# Side-chain changes in a nanobody against a Pam3 plug gp18 domain protein

The target is a cyanophage baseplate Pam3 plug gp18 domain-containing protein from Negativicutes.

Target sequence, possibly a single domain: MLSIVPLSGVPNHTFTTTIYVDETNIKLTLTTTYNEIAGYWVLDIGDSEGTLLVTCIPLIPGYNILEQYAYLEIGAAYIVPKQKVQEVWPDYDTLTSNWYLIWGNTAGDDVS

Starting nanobody, numbered sequentially along the chain: EVQLVESGGGLVQAGGSLRLSCVASGITLRGNLLAWYRQPPGNERDWVATIWKSQTLYADSVKGRFTVSRDNAKNTLYLQMNSLEPEDTATYYCWDMRNFIWGQGTLVTVSS

Folding the sequences together gives this model.
């Protein structure tokens, strides 16, 4: 099941969210930071107690941003446009206005 | 050459149904995150539905009326639209996340 994770457009903002992944609710602590040098947003993921699991994941479209972290069993996630966008990835002021972060099950075979 | 080609649009009365198709060439759709967007006349392109593997997500305005699906053997994405309303009048576009490409669109007009 895919779901939308609401984001804040405020850099260095930490919040807790519960996601439904693989028939289980998982509570995660998420921090979004804008890397002004690289020119894109990054995501840090912590567990329910705030212990960091993964840092500095680029919020870039085109692939599962959690692909190389499958061992954590916290799902798959994608950055997708809300509408037609002029930027190639979320900019400083467009993360929440133009993009969704969607989250789904860690593994889902394409059975068709 | 990578192409997405939508078809199945047309004129339909309110309460009617249409099935849109999006055929890909030059790429395989299997395993990709795919979506439908729509652009009402004079408005911006808005997200409608997303499919990734067996997982789906719908905009609130179309939940229960629209169904997204895919046929990997035919390399085709579908949108089944039921209980159509005049507010559903728009050009519908398919979108492929991996290649970040759009189709040319197919016009759906729903008359009262």

All structures and outcomes here are computed, and none has been checked by experiment.

## CDR2 and CDR1

Trial 1. What happens to binding when the binder carries Q55→M?

Prediction: Binding probably deteriorates. In CDR2, Q55 hydrogen-bonds to the backbone of target M1 and N105. Methionine keeps the packing against these residues and against L2 and G104, but loses the hydrogen bonds, which likely explains the decline. The starting design remains the template, the best design so far.

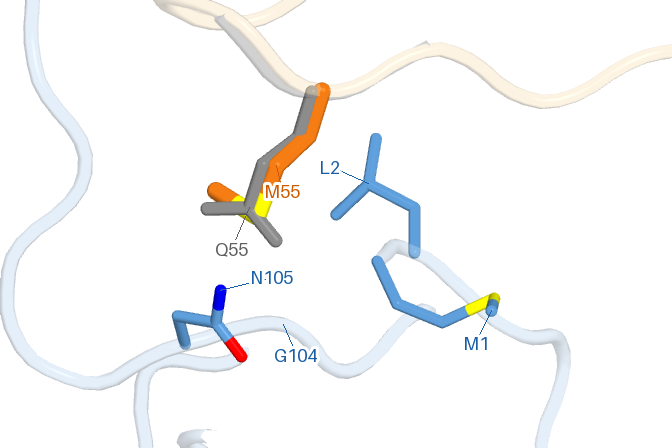
Q55→M beside target M1, L2, G104 and N105, with the old side chain gray, the new one orange and target residues blue. These views use one predicted model apiece and draw its polar contacts as dashes; the text follows the consensus of the predictions, so the two can differ.

Trial 2. What does L33→A do to binding?

Prediction: It weakens binding. This CDR1 leucine rests against target Y78 and V80, whereas alanine reaches only Y78. Other binder contacts shift, with T50 and L57 meeting target I102 and M97 replacing W95 on V80, but they apparently cannot make up for the missing hydrophobic bulk. Leucine stays.

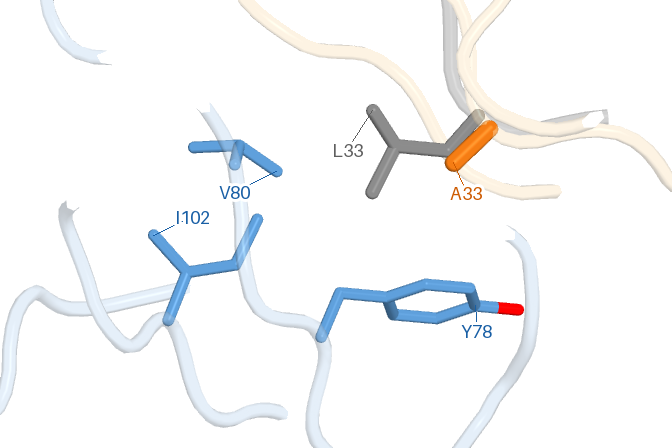
L33→A with target Y78, V80 and I102.

Trial 3. Does K53→G strengthen binding to the target?

Prediction: Yes, it strengthens binding. The CDR2 lysine lies against target G108 and D109 and hydrogen-bonds to the G108 backbone, while glycine only brushes D109 and D110. Elsewhere, binder F100 gains contact with target P81. Losing a hydrogen bond would usually be a cost, so perhaps glycine lets the loop settle more comfortably. G53 enters the template.

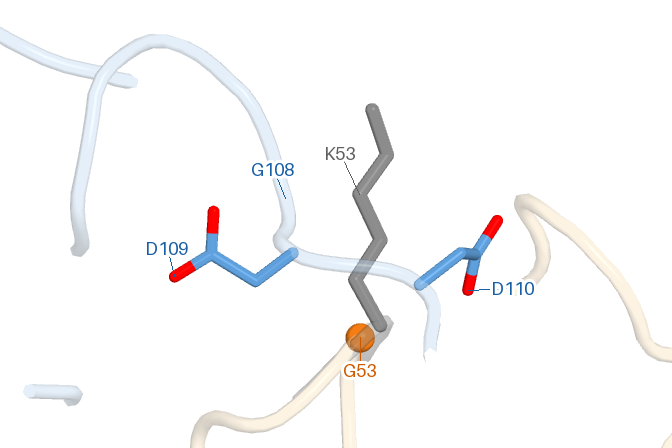
K53→G with target G108, D109 and D110.

## The edge of CDR3 and the CDR1–CDR2 face

Trial 4. How does binding respond to R98→S?

Prediction: Binding probably deteriorates. Arginine and serine alike only graze target G62 from CDR3, so local contacts explain little. A separate salt bridge, from binder R70 to target D110, disappears, suggesting an indirect effect. The template keeps R98.

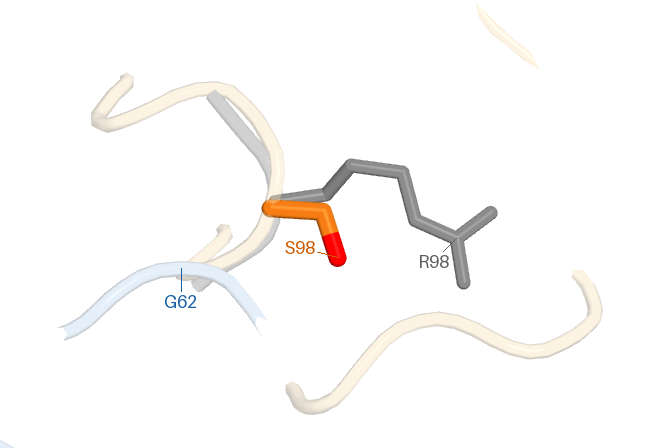
R98→S with target G62.

Trial 5. What does G31→F/G53→I do to binding?

Prediction: It weakens binding greatly. The backbone of G31 in CDR1 hydrogen-bonds to target D110, but phenylalanine holds no stable contact. Isoleucine at 53 now presses against D110, and binder F100 loses target P81. Greasy bulk may suit this acidic loop poorly, though neither change can be blamed alone. Both glycines stay.

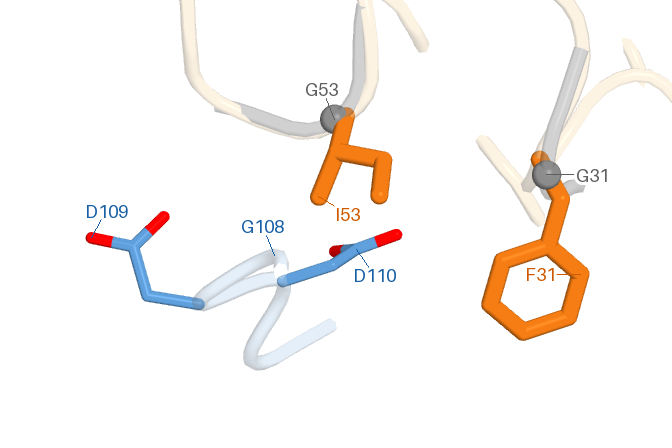
G31→F/G53→I with target G108, D109 and D110.

Trial 6. Does L57→P strengthen binding?

Prediction: No, binding gets much weaker. L57 in CDR2 lies along target L2, S3 and I4, and with proline the complex can no longer be modelled reliably. Proline restricts the backbone and lacks leucine's reach, either of which could spoil the fit. The change is dropped.

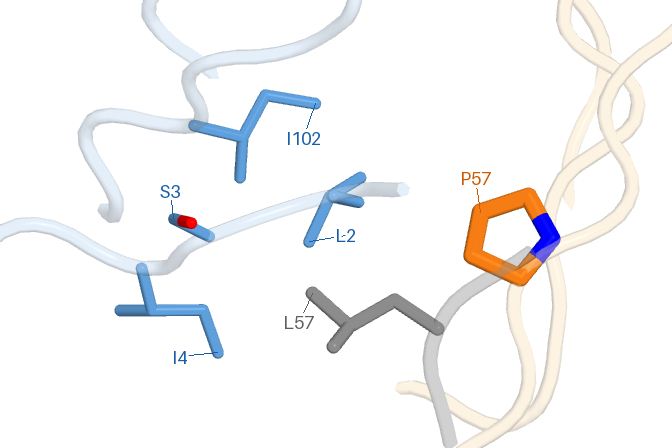
L57→P with target L2, S3, I4 and I102.

Trial 7. What happens when the binder carries R98→T?

Prediction: Binding probably deteriorates sharply. Threonine, like arginine, scarcely meets target G62. Elsewhere, binder G31 loses its hydrogen bond to target D110, W95 leaves V80, M97 moves from G62 to V80, and L57 gains I102. Together with the serine result, this suggests that R98 helps hold the binding loops in position. It stays.

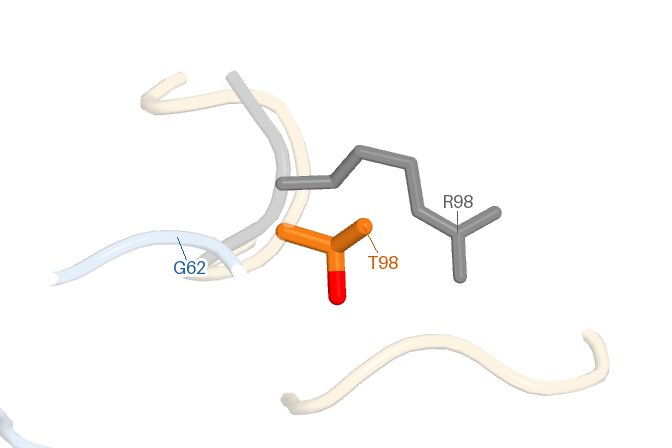
R98→T with target G62.

## CDR3 and the target's P61–G62 loop

Trial 8. What does M97→Q/N99→S do to binding?

Prediction: It strengthens binding. M97 in CDR3 touches target G62, Y63 and Y78, and glutamine gives up Y63 while keeping the others. Neither residue at binder position 99 holds a lasting contact, while binder L57 picks up target I102. A polar residue may suit position 97, but the two effects cannot be separated. Both changes join the template.

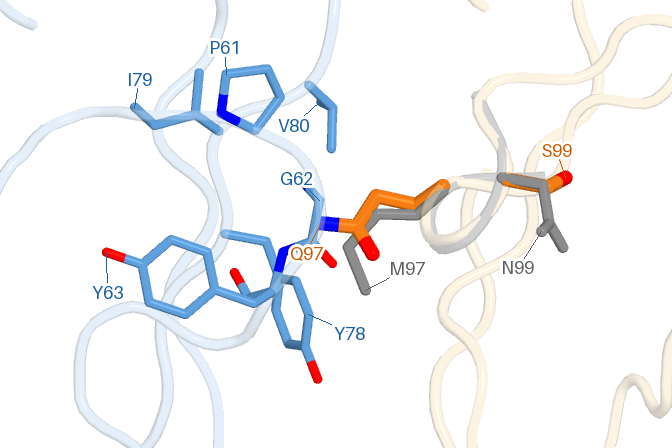
M97→Q/N99→S with target P61, G62, Y63, Y78, I79 and V80.

Trial 9. Is binding stronger with R30→Q/F100→Y?

Prediction: No, binding gets weaker. Binder F100 in CDR3 nestles among target P61, P81, V85 and W99, and tyrosine retains only P61. In CDR1, R30 leans on target S112, whereas glutamine just skims D110. The added hydroxyl may fit poorly in the hydrophobic pocket, although removing a positive charge near the acidic loop could also matter. Neither change is kept.

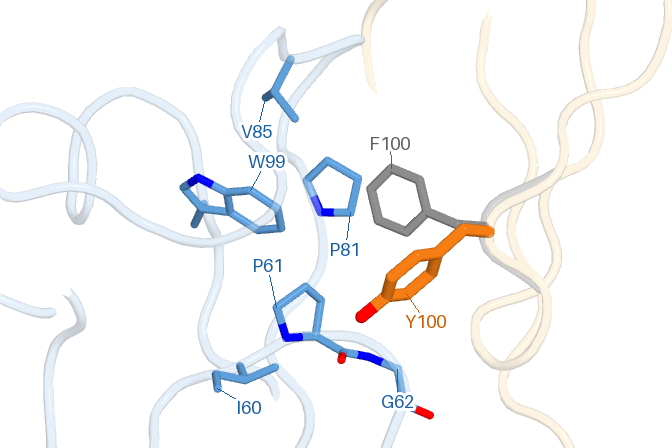
F100→Y with target I60, P61, G62, P81, V85 and W99.

## CDR2 and the target's N terminus

Trial 10. What happens to binding with L57→F?

Prediction: Binding probably falls steeply. In this template, leucine contacts target L2, S3, I4 and I102. Phenylalanine keeps only L2 and I4, and binder W47 in the framework loses I4. Since proline also fares badly, the site seems to need leucine's shape as well as its hydrophobicity. L57 stays.

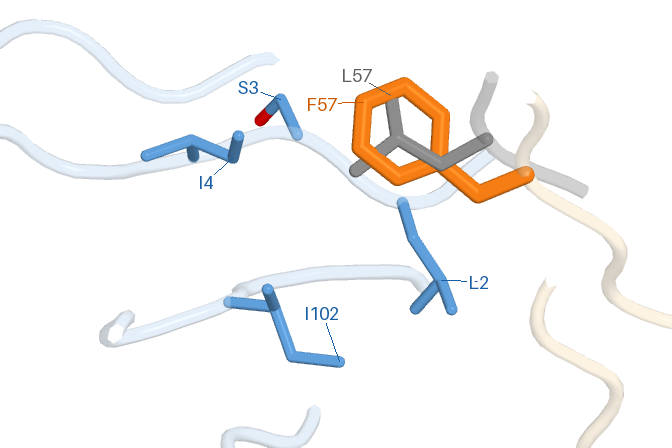
L57→F with target L2, S3, I4 and I102.

Trial 11. What does G31→R/Q55→I do to binding?

Prediction: It weakens binding severely. Beforehand, G31 lightly touches target D110 and Q55 hydrogen-bonds to the backbone of target M1 and N105. Afterwards, no dependable binding arrangement emerges. Isoleucine's side chain cannot form those bonds, and arginine may crowd CDR1, but their shares of the loss are unknown. The template is unchanged.

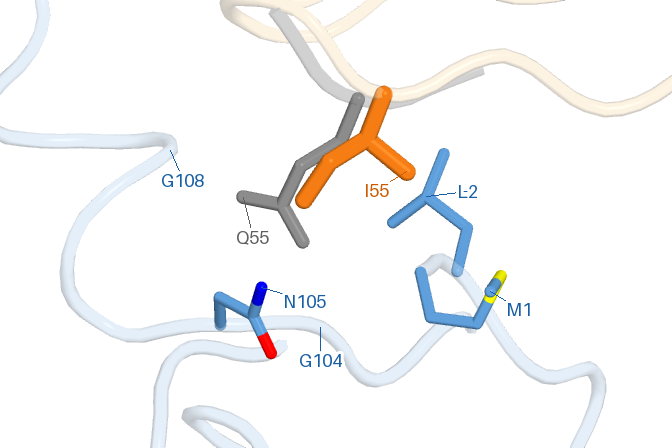
Q55→I with target M1, L2, G104 and N105.

Trial 12. Does Q55→E strengthen binding?

Prediction: No, binding stays about the same. Glutamate preserves the hydrogen bonds to the backbone of target M1 and N105 and adds one to L2. Binder W52 trades its hydrogen bond with target Y78 for one to the N105 backbone and gains G104, while binder L57 and F100 lose I102 and V85, respectively. Keeping a hydrogen-bonding tip probably explains the tolerance. With no clear gain, Q55 stays.

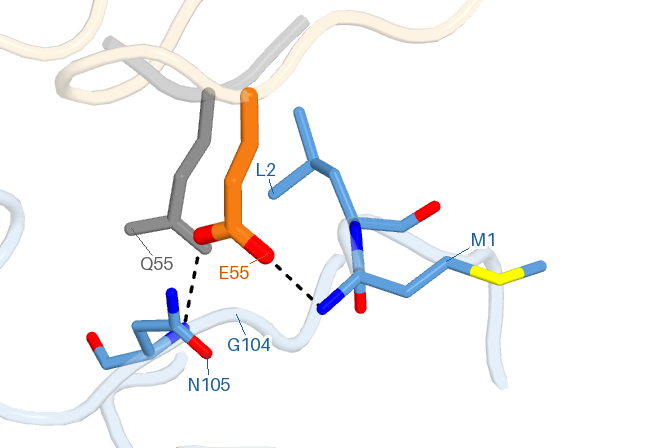
Q55→E with target M1, L2, G104 and N105.

## Around target Y78 and the chain ends

Trial 13. What happens when the binder carries Q97→S?

Prediction: Binding probably improves. Glutamine sits against target G62 and Y78, while the shorter serine makes only glancing contact with them. No new interaction accounts for the gain, though a small polar side chain may ease crowding beside CDR3. S97 is carried forward.

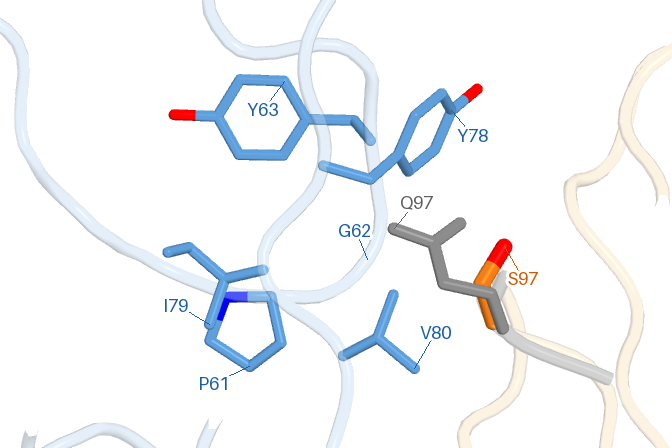
Q97→S with target P61, G62, Y63, Y78, I79 and V80.

Trial 14. What does L33→F do to binding?

Prediction: It weakens binding. Phenylalanine keeps leucine's contacts with target Y78 and V80 and also reaches I102. However, binder T50 loses I102, Y37 loses Q83 and F100 loses V85. The ring may be nudging its neighbors away, so alanine looks too small here and phenylalanine too large. The template retains leucine.

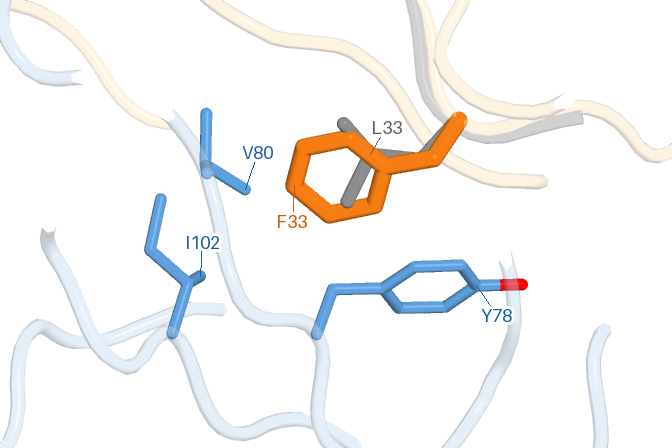
L33→F with target Y78, V80 and I102.

Trial 15. Does S54→K strengthen binding?

Prediction: No, binding holds roughly steady. This CDR2 serine has only a faint contact with target D109, and lysine has equally faint ones with D110 and V111. No salt bridge appears, which may be why the added positive charge brings no benefit near the aspartates. S54 remains.

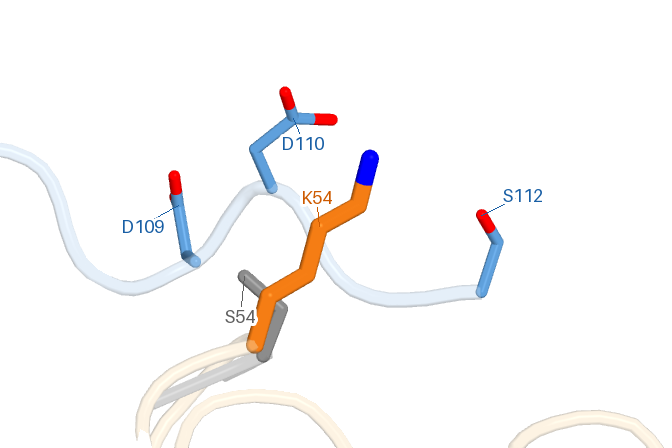
S54→K with target D109, D110 and S112.

Trial 16. How does binding respond to Q55→L?

Prediction: Binding probably deteriorates sharply. Leucine touches target L2, N105 and A107, but gives up G104 and glutamine's hydrogen bonds to the backbone of M1 and N105. As with methionine, nonpolar packing seems a poor substitute for those bonds. Glutamine stays.

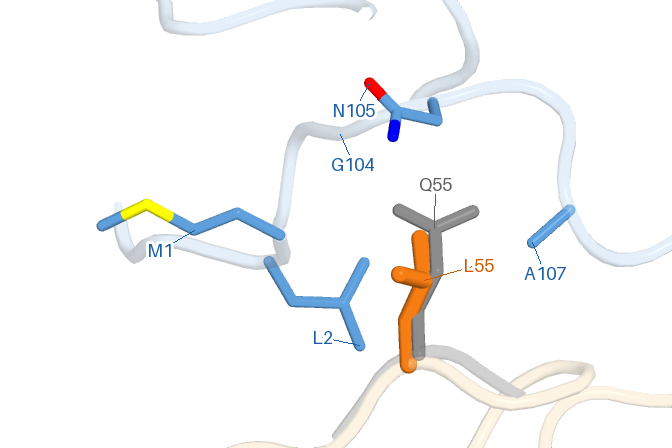
Q55→L with target M1, L2, G104, N105 and A107.

## The interface as a whole

The best design is the template from trial 13, which carries K53→G/M97→S/N99→S. It is predicted to bind far better than the starting nanobody, and its interface is modelled with confidence.

Final sequence: EVQLVESGGGLVQAGGSLRLSCVASGITLRGNLLAWYRQPPGNERDWVATIWGSQTLYADSVKGRFTVSRDNAKNTLYLQMNSLEPEDTATYYCWDSRSFIWGQGTLVTVSS

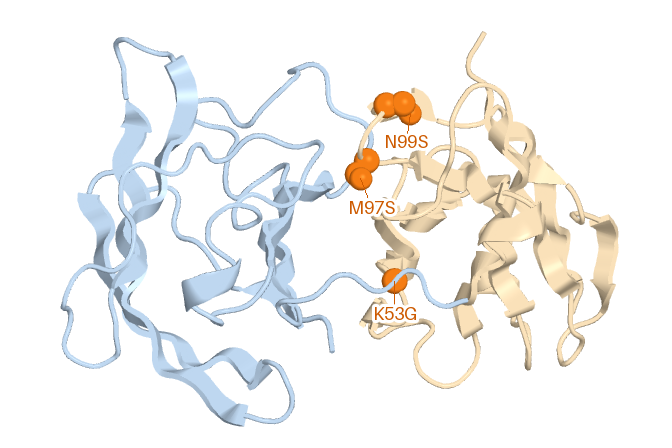
The final complex, with the target pale blue, the binder pale orange and side chains that differ from the start as orange spheres.

The predictions favor closely fitted hydrophobic residues on the target's strands: binder L33 against Y78 and V80, and L57 against L2, S3, I4 and I102. Position 55 does best with glutamine or glutamate, which can hydrogen-bond to the target's backbone at M1 and N105. Binder F100 fills the pocket of target P61, P81, V85 and W99, though its replacement is tested only in a pair.

Several untested binder residues also carry the modelled interface. W52 packs against and hydrogen-bonds to target Y78, W95 covers V80 and P81, and the framework's Y37 and W47 hydrogen-bond to the backbone of P81 and K82, respectively.

At the margins, the predictions favor small residues: glycine at 53, serine at 97 and, on evidence from paired changes only, glycine at 31 and serine at 99. They also favor keeping R98 despite its minimal contact. They argue against nonpolar side chains at 55, alanine or phenylalanine at 33, proline or phenylalanine at 57, and adding bulk at both 31 and 53 beside the target's acidic loop.